Biochemist: A phenylalanine on one of the target's strands is surrounded by side chains from our nanobody's CDR2 and CDR3. The target is a DUF1902 domain-containing protein from Micromonosporaceae.

Its sequence is: MSRAYRVIVTREDDAWLADVPDLPGTQTFARNLPSLDANVREAIALTEDLPEGAEVDLAISYEYRTGDA

The nanobody starts as: QVQLQESGGGLVQAGGSLRLSCAASGRTSKILTVGWFRQAPGKEREFVATIYLRAGNTYYTDSVKGRFTISRDNAKNTVYLQMNSLKPDDTAVYYCAAQEPGSGIPSSEEAYAYWGQGTQVTVSS

In silico complex, binder last:
């Protein structure tokens, strides 16, 4: 079983923003949600020193919030 | 350590095009994004565009959307900024920068640990 990462998603202007609370400072953005998912997986994998390609197997729990910071 | 070298700057007339290159060397395996920033005389440095190196996804500041395209060639460890429909307001020193994960949002210059020396782009009317 892969570890589950909590990812908090907000909408700001023309972008989706993601923050990974368990990995402080790990923030990403994208114009659409499929791209955001890919960017988040890449950021987590690099942070955890996972081999190239391992990011597709990460377990992620997305939490969507309003655009209020 | 990562070293970045920009190239491709120069003088161009309004409406013209230039392509900037950012060649990376050193320990590049931990780099999440490569981005471009620019600084016009008397102004603060501002974000232009960024690209995620593995996924290839891009993000642009509003003033360049539709005119600039950021891309990468991972085999050459090089990122490009294609600048079309250039305006005098695009005149600036352009810097490429590289971000490791865990350093903040890729549109913020504080998120970038490695910087090139800059290349001048001058757009004449």
């Amino acid at each position: 079983m892969s570890r589950a990462y909590r990812v908090i998603v907000t909408r700001e202007d023309d972008a989706w923003l993601a923050d990974v609370p368990d990995l402080p400072g790990t923030q990403t953005f994208a114009r659409n949600l499929p791209s955001l998912d890919a960017n988040v997986r890449e950021a987590i994998a690099l942070t955890e020193d996972l081999p190239e390609g391992a990011e597709v197997d990460l377990a992620i729990s997305y939490e969507y919030r309003t655009g209020d910071a | 350590q990562v070293q970045l070298q920009e190239s491709g700057g120069g003088l161009v007339q309004a409406g013209g095009s230039l392509r900037l290159s950012c060649a990376a060397s050193g320990r590049t395996s931990k780099i999440l994004t490569v981005g471009w920033f620019r600084q016009a005389p008397g102004k603060e440095r501002e974000f232009v565009a960024t690209i995620y190196l593995r996924a290839g996804n891009t993000y642009y500041t509003d003033s360049v959307k539709g005119r600039f395209t950021i891309s990468r060639d991972n085999a050459k460890n090089t990122v490009y900024l294609q600048m079309n429909s250039l305006k005098p307001d695009d005149t600036a020193v352009y810097y490429c920068a590289a971000q490791e994960p865990g350093s903040g949002i890729p549109s913020s210059e504080e998120a970038y640990a490695y910087w090139g020396q800059g290349t001048q782009v001058t757009v004449s009317s």

Structural biologist: That residue is the target's Phe29, and a nearby helix presents Glu42 and Leu46. Numbering is sequential along each chain, with no antibody scheme. Every structure and binding effect here is computed rather than measured. Each round is compared with the baseline, the best design so far.

Biochemist: All swaps are in the nanobody, beginning with Pro106Tyr in CDR3. The proline rests on the target's Phe29.

Structural biologist: It is disfavored by the calculation, and no reliable pose emerges. Proline's compact, rigid ring may hold the loop in a shape that tyrosine cannot.

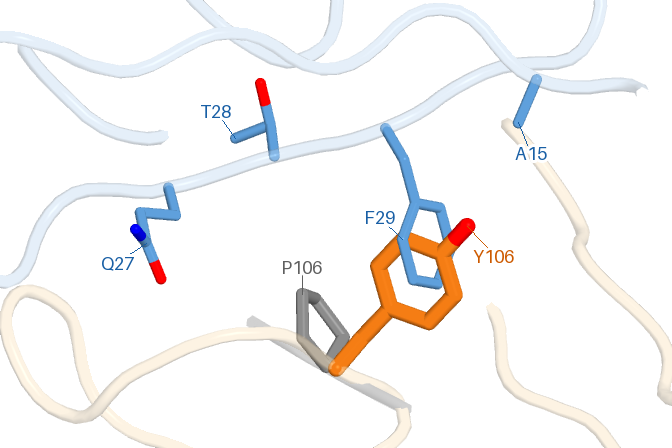
Pro106Tyr laid onto the baseline pose near target Gln27, Thr28 and Phe29, with the old side chain gray, the new one orange and target residues blue. Each close-up shows one of several predicted models, with close polar atoms joined by dashes; a bond that most other predictions lack is treated as absent in the text.

Biochemist: What about Ile105Arg? This CDR3 isoleucine touches target Leu17 and Phe29, and its backbone hydrogen-bonds to Gln27.

Structural biologist: The calculation is indifferent. Arginine keeps those contacts, leans on Gln27 and forms a salt bridge with target Glu12. The cost of desolvating the charges may cancel the gain.

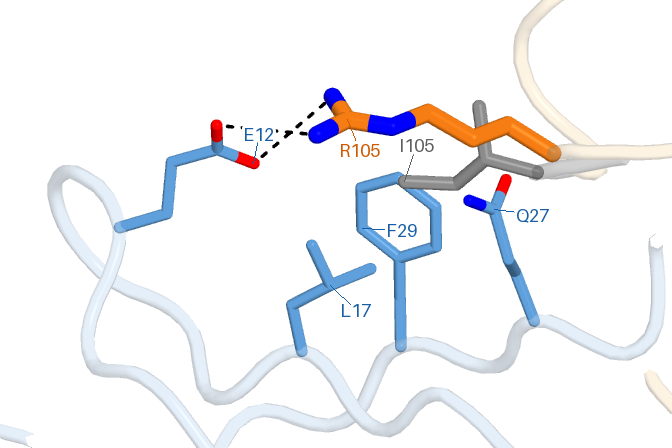
Ile105Arg with target Glu12, Leu17, Gln27 and Phe29.

Biochemist: And Ser103Thr, where CDR3 pairs backbone to backbone with target Gly25?

Structural biologist: It comes out about even. The hydrogen bond persists, and the added methyl finds no new partner.

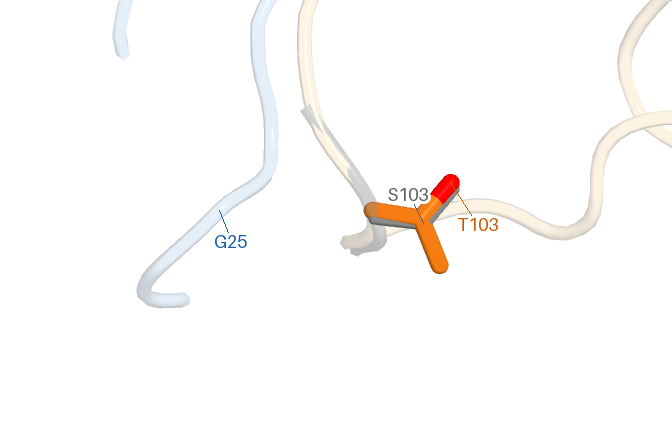
Ser103Thr beside target Gly25.

Biochemist: In CDR2, Arg54 lies against target Glu42, Leu46 and Glu52, with a salt bridge to Glu55 and a backbone hydrogen bond to Glu42. How does Arg54Thr fare?

Structural biologist: It is neither favored nor disfavored. Threonine gives up the longer reach but keeps the backbone bond and adds a side-chain one to Glu42. The salt bridge appears dispensable.

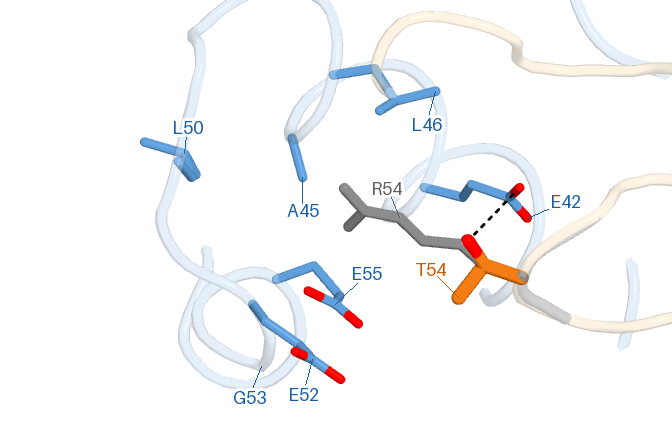
Arg54Thr with target Glu42, Leu46, Glu52 and Glu55.

Biochemist: Next is Asn57Tyr + Gly102Ser. Asn57 in CDR2 hydrogen-bonds to target Ser35 and Asn39, while Gly102 in CDR3 grazes Pro24, Gly25 and Thr26.

Structural biologist: Together they make little difference. Tyrosine spreads over target Phe29, Ala30, Ser35 and Asn39 and bonds to the Arg31 backbone, while serine bonds to Thr26 and Thr47. Losing the asparagine's bonds and the contact of nanobody Thr50 with Phe29 may offset that.

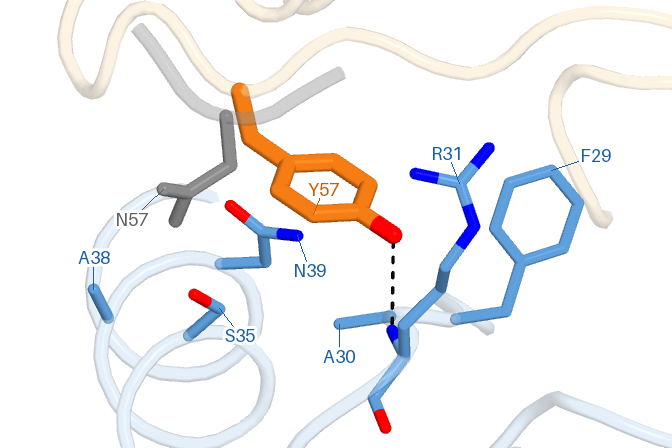
Asn57Tyr with target Phe29, Ala30, Arg31, Ser35 and Asn39.

Biochemist: What if the amide facing Ser35 and Asn39 is lengthened, with Asn57Gln?

Structural biologist: The calculation disfavors it and finds no trustworthy pose. Since tyrosine is tolerated in the previous pair, size alone is an unlikely cause. The extra methylene may misplace the amide.

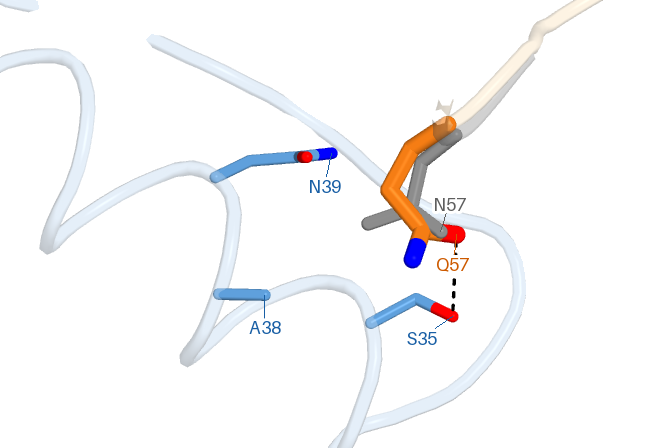
Asn57Gln with target Ser35, Ala38 and Asn39.

Biochemist: Leu32 in CDR1 sits against target Glu42, Ala43 and Leu46. What does Leu32His do?

Structural biologist: The prediction hardly moves. Histidine keeps those neighbors and hydrogen-bonds to Thr28 and Glu42. Elsewhere, nanobody Ala55 and Pro101 gain helix contacts while Thr50 and Tyr52 lose strand contacts, which looks like an even trade.

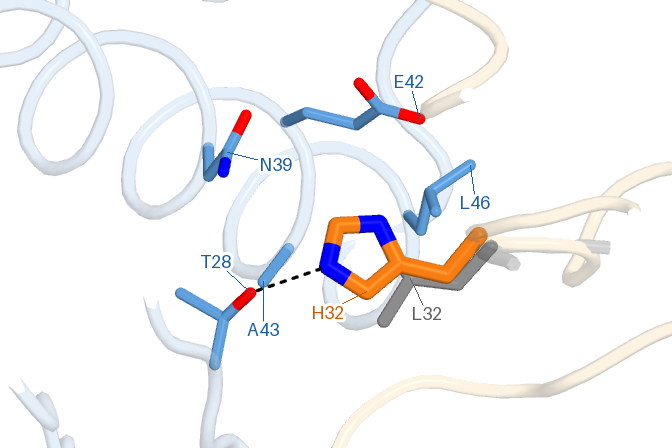
Leu32His with target Thr28, Glu42, Ala43 and Leu46.

Biochemist: Then comes Tyr52Phe in CDR2. The tyrosine touches target Thr28 and Asn39 and hydrogen-bonds to the Phe29 backbone.

Structural biologist: This is level with the baseline. The ring retains only Asn39, against which nanobody Asn57 no longer packs. The hydroxyl's bond evidently contributes little overall.

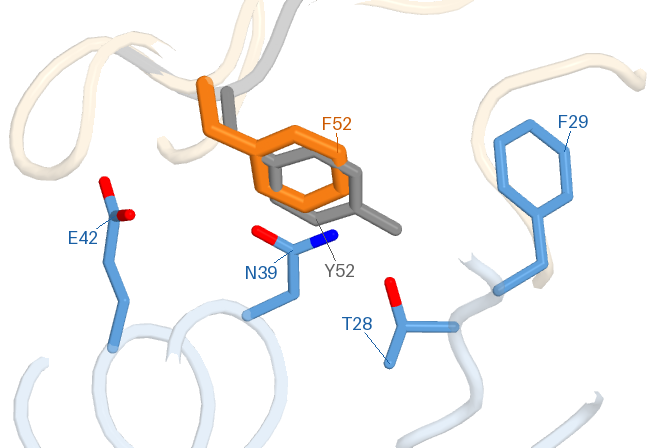
Tyr52Phe with target Thr28, Phe29, Asn39 and Glu42.

Biochemist: And Ser107Ala, another CDR3 position touching target Phe29?

Structural biologist: The result is essentially unchanged. Alanine makes the same contact, so the hydroxyl seems unnecessary.

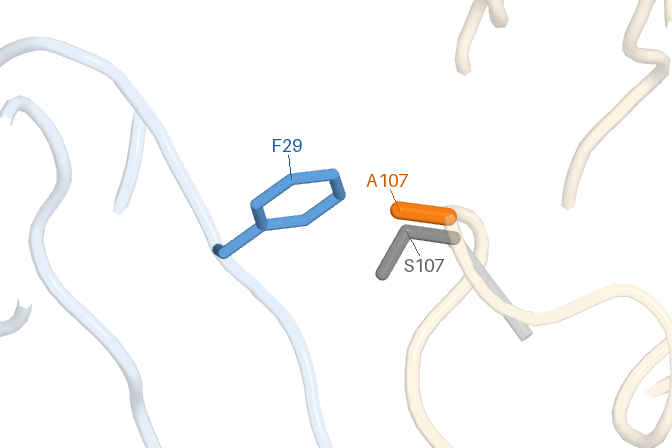
Ser107Ala against target Phe29.

Biochemist: How about Gly102Glu + Ser103Ile? The glycine skirts the target loop from Pro24 to Thr26, and the serine's backbone bonds to Gly25.

Structural biologist: The pair is disfavored, with no dependable pose. Added bulk or charge could disturb the backbone pairing, but either swap might be responsible.

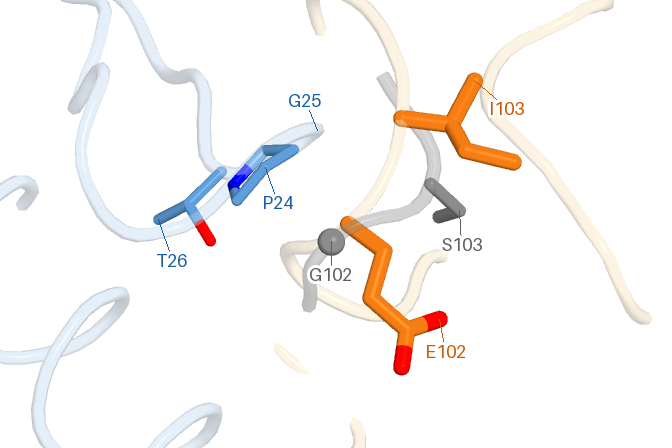
Gly102Glu + Ser103Ile near target Pro24, Gly25 and Thr26.

Biochemist: What of Gly102Ala alone, beside that same loop?

Structural biologist: It is favored by the calculation and becomes the baseline. Alanine still only brushes the loop, and now Thr47 too, while nanobody Pro101 settles against Thr47. The methyl may steady CDR3 by limiting backbone freedom.

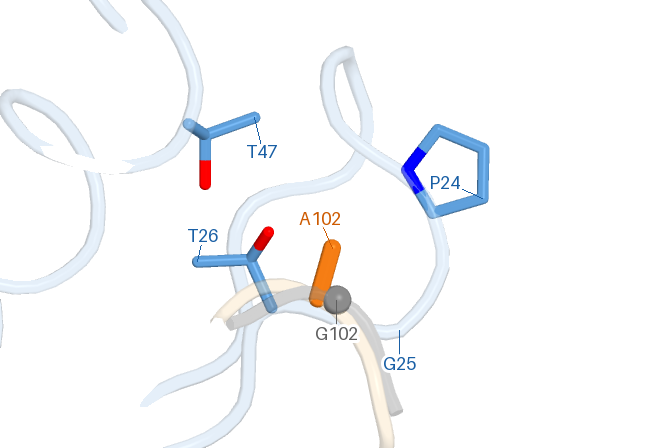
Gly102Ala with target Pro24, Gly25, Thr26 and Thr47.

Biochemist: Now take Tyr52Phe + Ile105Leu. In this baseline, Tyr52 touches target Thr28, Asn39 and Glu42. Ile105 meets Leu17 and Phe29, with its backbone bonded to Gln27.

Structural biologist: The calculation favors the pair, so both carry forward. Phenylalanine rests on Asn39, while leucine shifts onto Gln27 and Thr28 and loses the backbone bond. Leucine may suit the strand better, but it is never tried alone, and the earlier neutral Tyr52Phe has a different background, so the credit stays shared.

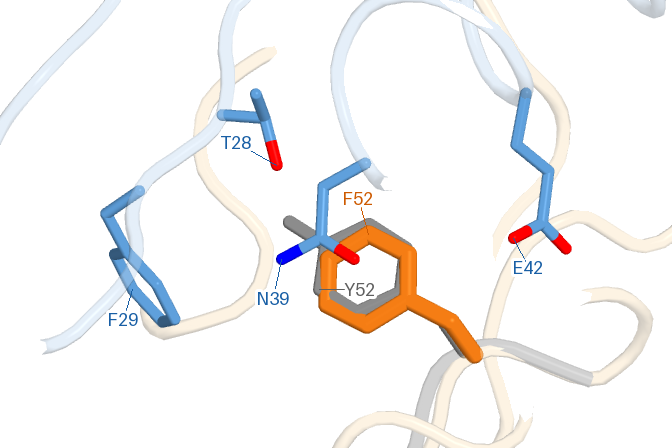
Tyr52Phe with target Thr28, Phe29, Asn39 and Glu42.

Biochemist: What about Arg54Trp? The arginine still touches target Glu42, Leu46 and Glu52 and pairs with Glu55.

Structural biologist: Tryptophan is favored and joins the baseline. It keeps the backbone bond to Glu42 and covers Glu42, Ala45, Leu46, Pro51, Glu52 and Glu55. This acidic patch also offers nonpolar surface, and burying it under a broad ring probably outweighs the salt bridge.

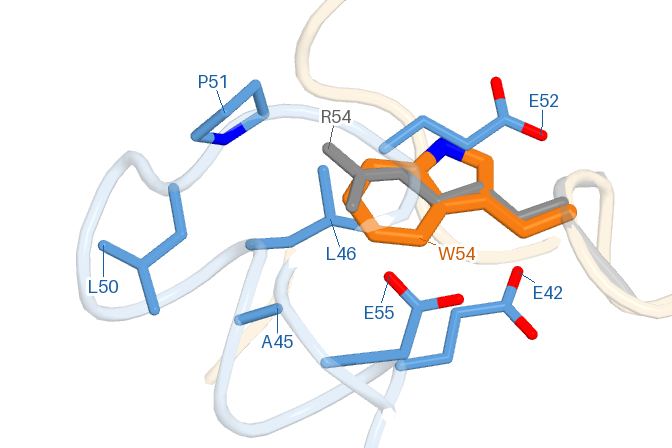
Arg54Trp with target Glu42, Ala45, Leu46, Pro51, Glu52 and Glu55.

Biochemist: Next door in CDR2 is Ala55Pro. The alanine's backbone also hydrogen-bonds to target Glu42.

Structural biologist: That is strongly disfavored, and no convincing pose is found. Proline has no backbone NH to donate, so it likely breaks that bond and may distort the turn.

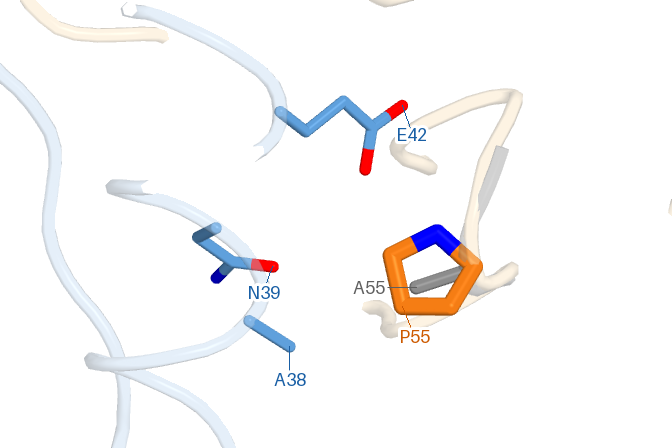
Ala55Pro laid onto the baseline pose near target Ala38, Asn39 and Glu42.

Biochemist: And Leu53Asn, in the same turn? The leucine contacts target Glu42 through a backbone hydrogen bond.

Structural biologist: This swap is favored by the calculation, and the baseline takes it on. The bond stays, and nanobody Asn57 regains its bond to the target's Ser35 backbone. With no new contact from the side chain itself, the effect may be indirect, through the loop's shape.

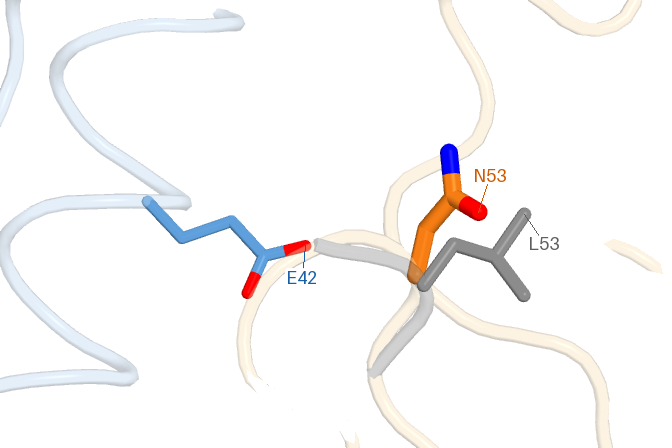
Leu53Asn beside target Glu42.

Biochemist: What happens with Phe52Val + Tyr59Ser in CDR2? Phe52 now touches target Asn39 and Glu42, and Tyr59 covers Ala15, Phe29, Ala30 and Arg31.

Structural biologist: The calculation heavily disfavors them. Valine retains only Glu42 and serine only Phe29, though nanobody Leu105 picks up a backbone bond to Gln27. Removing both rings probably leaves too much surface uncovered, but their shares cannot be separated.

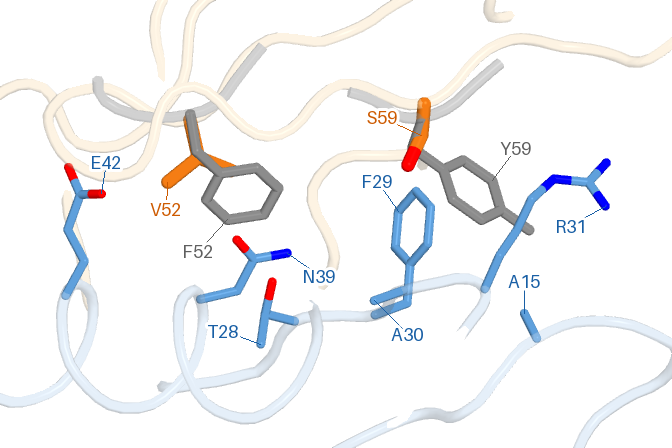
Phe52Val + Tyr59Ser with target Ala15, Phe29, Ala30, Arg31, Asn39 and Glu42.

Biochemist: In CDR3, Pro101 lies on target Leu46 and Thr47, and Ala102 lightly touches Thr47 and the Gly25 loop. How does Pro101Val + Ala102Phe do?

Structural biologist: It is disfavored by a wide margin. Valine keeps the proline's partners and phenylalanine presses on Thr47. Nanobody Phe52 and Asn57 gain contacts, while Tyr59 loses target Ala30. These changes don't explain so large a drop, though lost rigidity or crowding might.

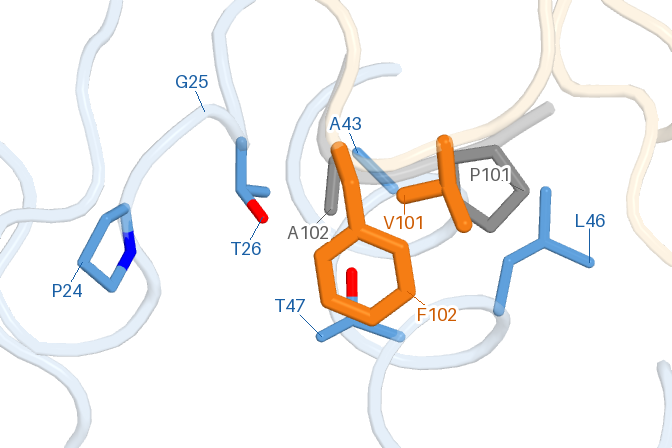
Pro101Val + Ala102Phe with target Gly25, Thr26, Leu46 and Thr47.

Biochemist: And Trp54Lys + Tyr59Ile? The tryptophan spans the target patch from Glu42 to Glu55, and the tyrosine covers Ala15 and Phe29 through Arg31.

Structural biologist: These are also strongly disfavored. Lysine holds Glu42 and forms a salt bridge with Glu52 but abandons the rest. Isoleucine keeps only Phe29, which nanobody Thr50 no longer touches. Lost aromatic coverage is the likely cause, at either position or both.

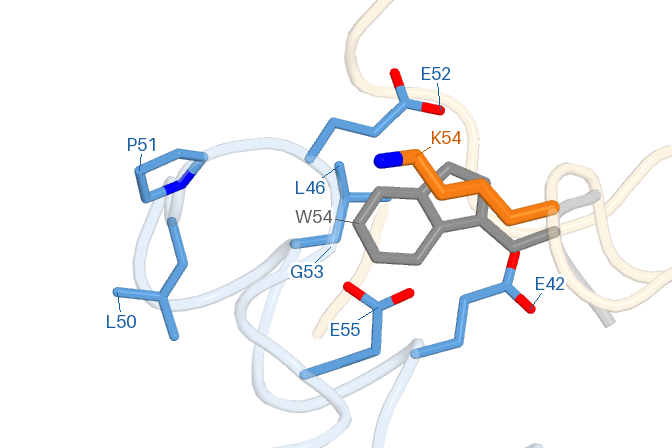
Trp54Lys with target Glu42, Leu46, Pro51, Glu52 and Glu55.

Biochemist: Which design comes out best overall?

Structural biologist: The one carrying Tyr52Phe + Leu53Asn + Arg54Trp + Gly102Ala + Ile105Leu. The calculation favors it greatly over the start and is confident in its interface.

Its sequence is: QVQLQESGGGLVQAGGSLRLSCAASGRTSKILTVGWFRQAPGKEREFVATIFNWAGNTYYTDSVKGRFTISRDNAKNTVYLQMNSLKPDDTAVYYCAAQEPASGLPSSEEAYAYWGQGTQVTVSS

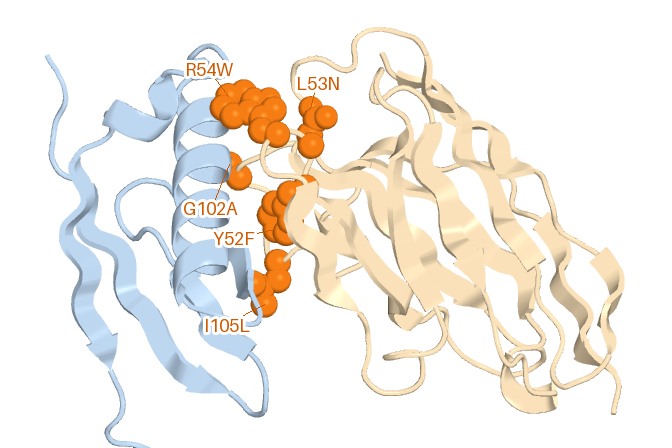
The final complex, with the target pale blue, the nanobody pale orange and the side chains that differ from the start as orange spheres.

Biochemist: So what does this target want from a binder?

Structural biologist: The predictions favor broad packing around backbone hydrogen bonds. Target Glu42 engages the backbone of nanobody residues 53 to 55, with asparagine preferred to leucine at 53, and target Gly25 pairs with the backbone of 103 and 104.

For side chains, they favor tryptophan at 54 over the target's Ala45, Leu46 and Pro51, with nanobody Leu32 and Pro101 also on Leu46. Target Phe29 is covered by nanobody Thr50, Tyr59, Pro106 and a small residue at 107. Asn57 suits target Ser35 and Asn39, alanine suits position 102, and Phe52 with Leu105 is favored as a pair. Nanobody Lys30 and Lys65 pair with target Asp49 and Asp14, though no swap tests them.

The predictions argue against proline at 55, glutamine at 57 and tyrosine at 106. On the evidence of paired swaps only, they also discourage large residues at 102 and removing the rings at 52, 54 and 59. An extra salt bridge or hydrogen bond does not by itself ensure better predicted binding.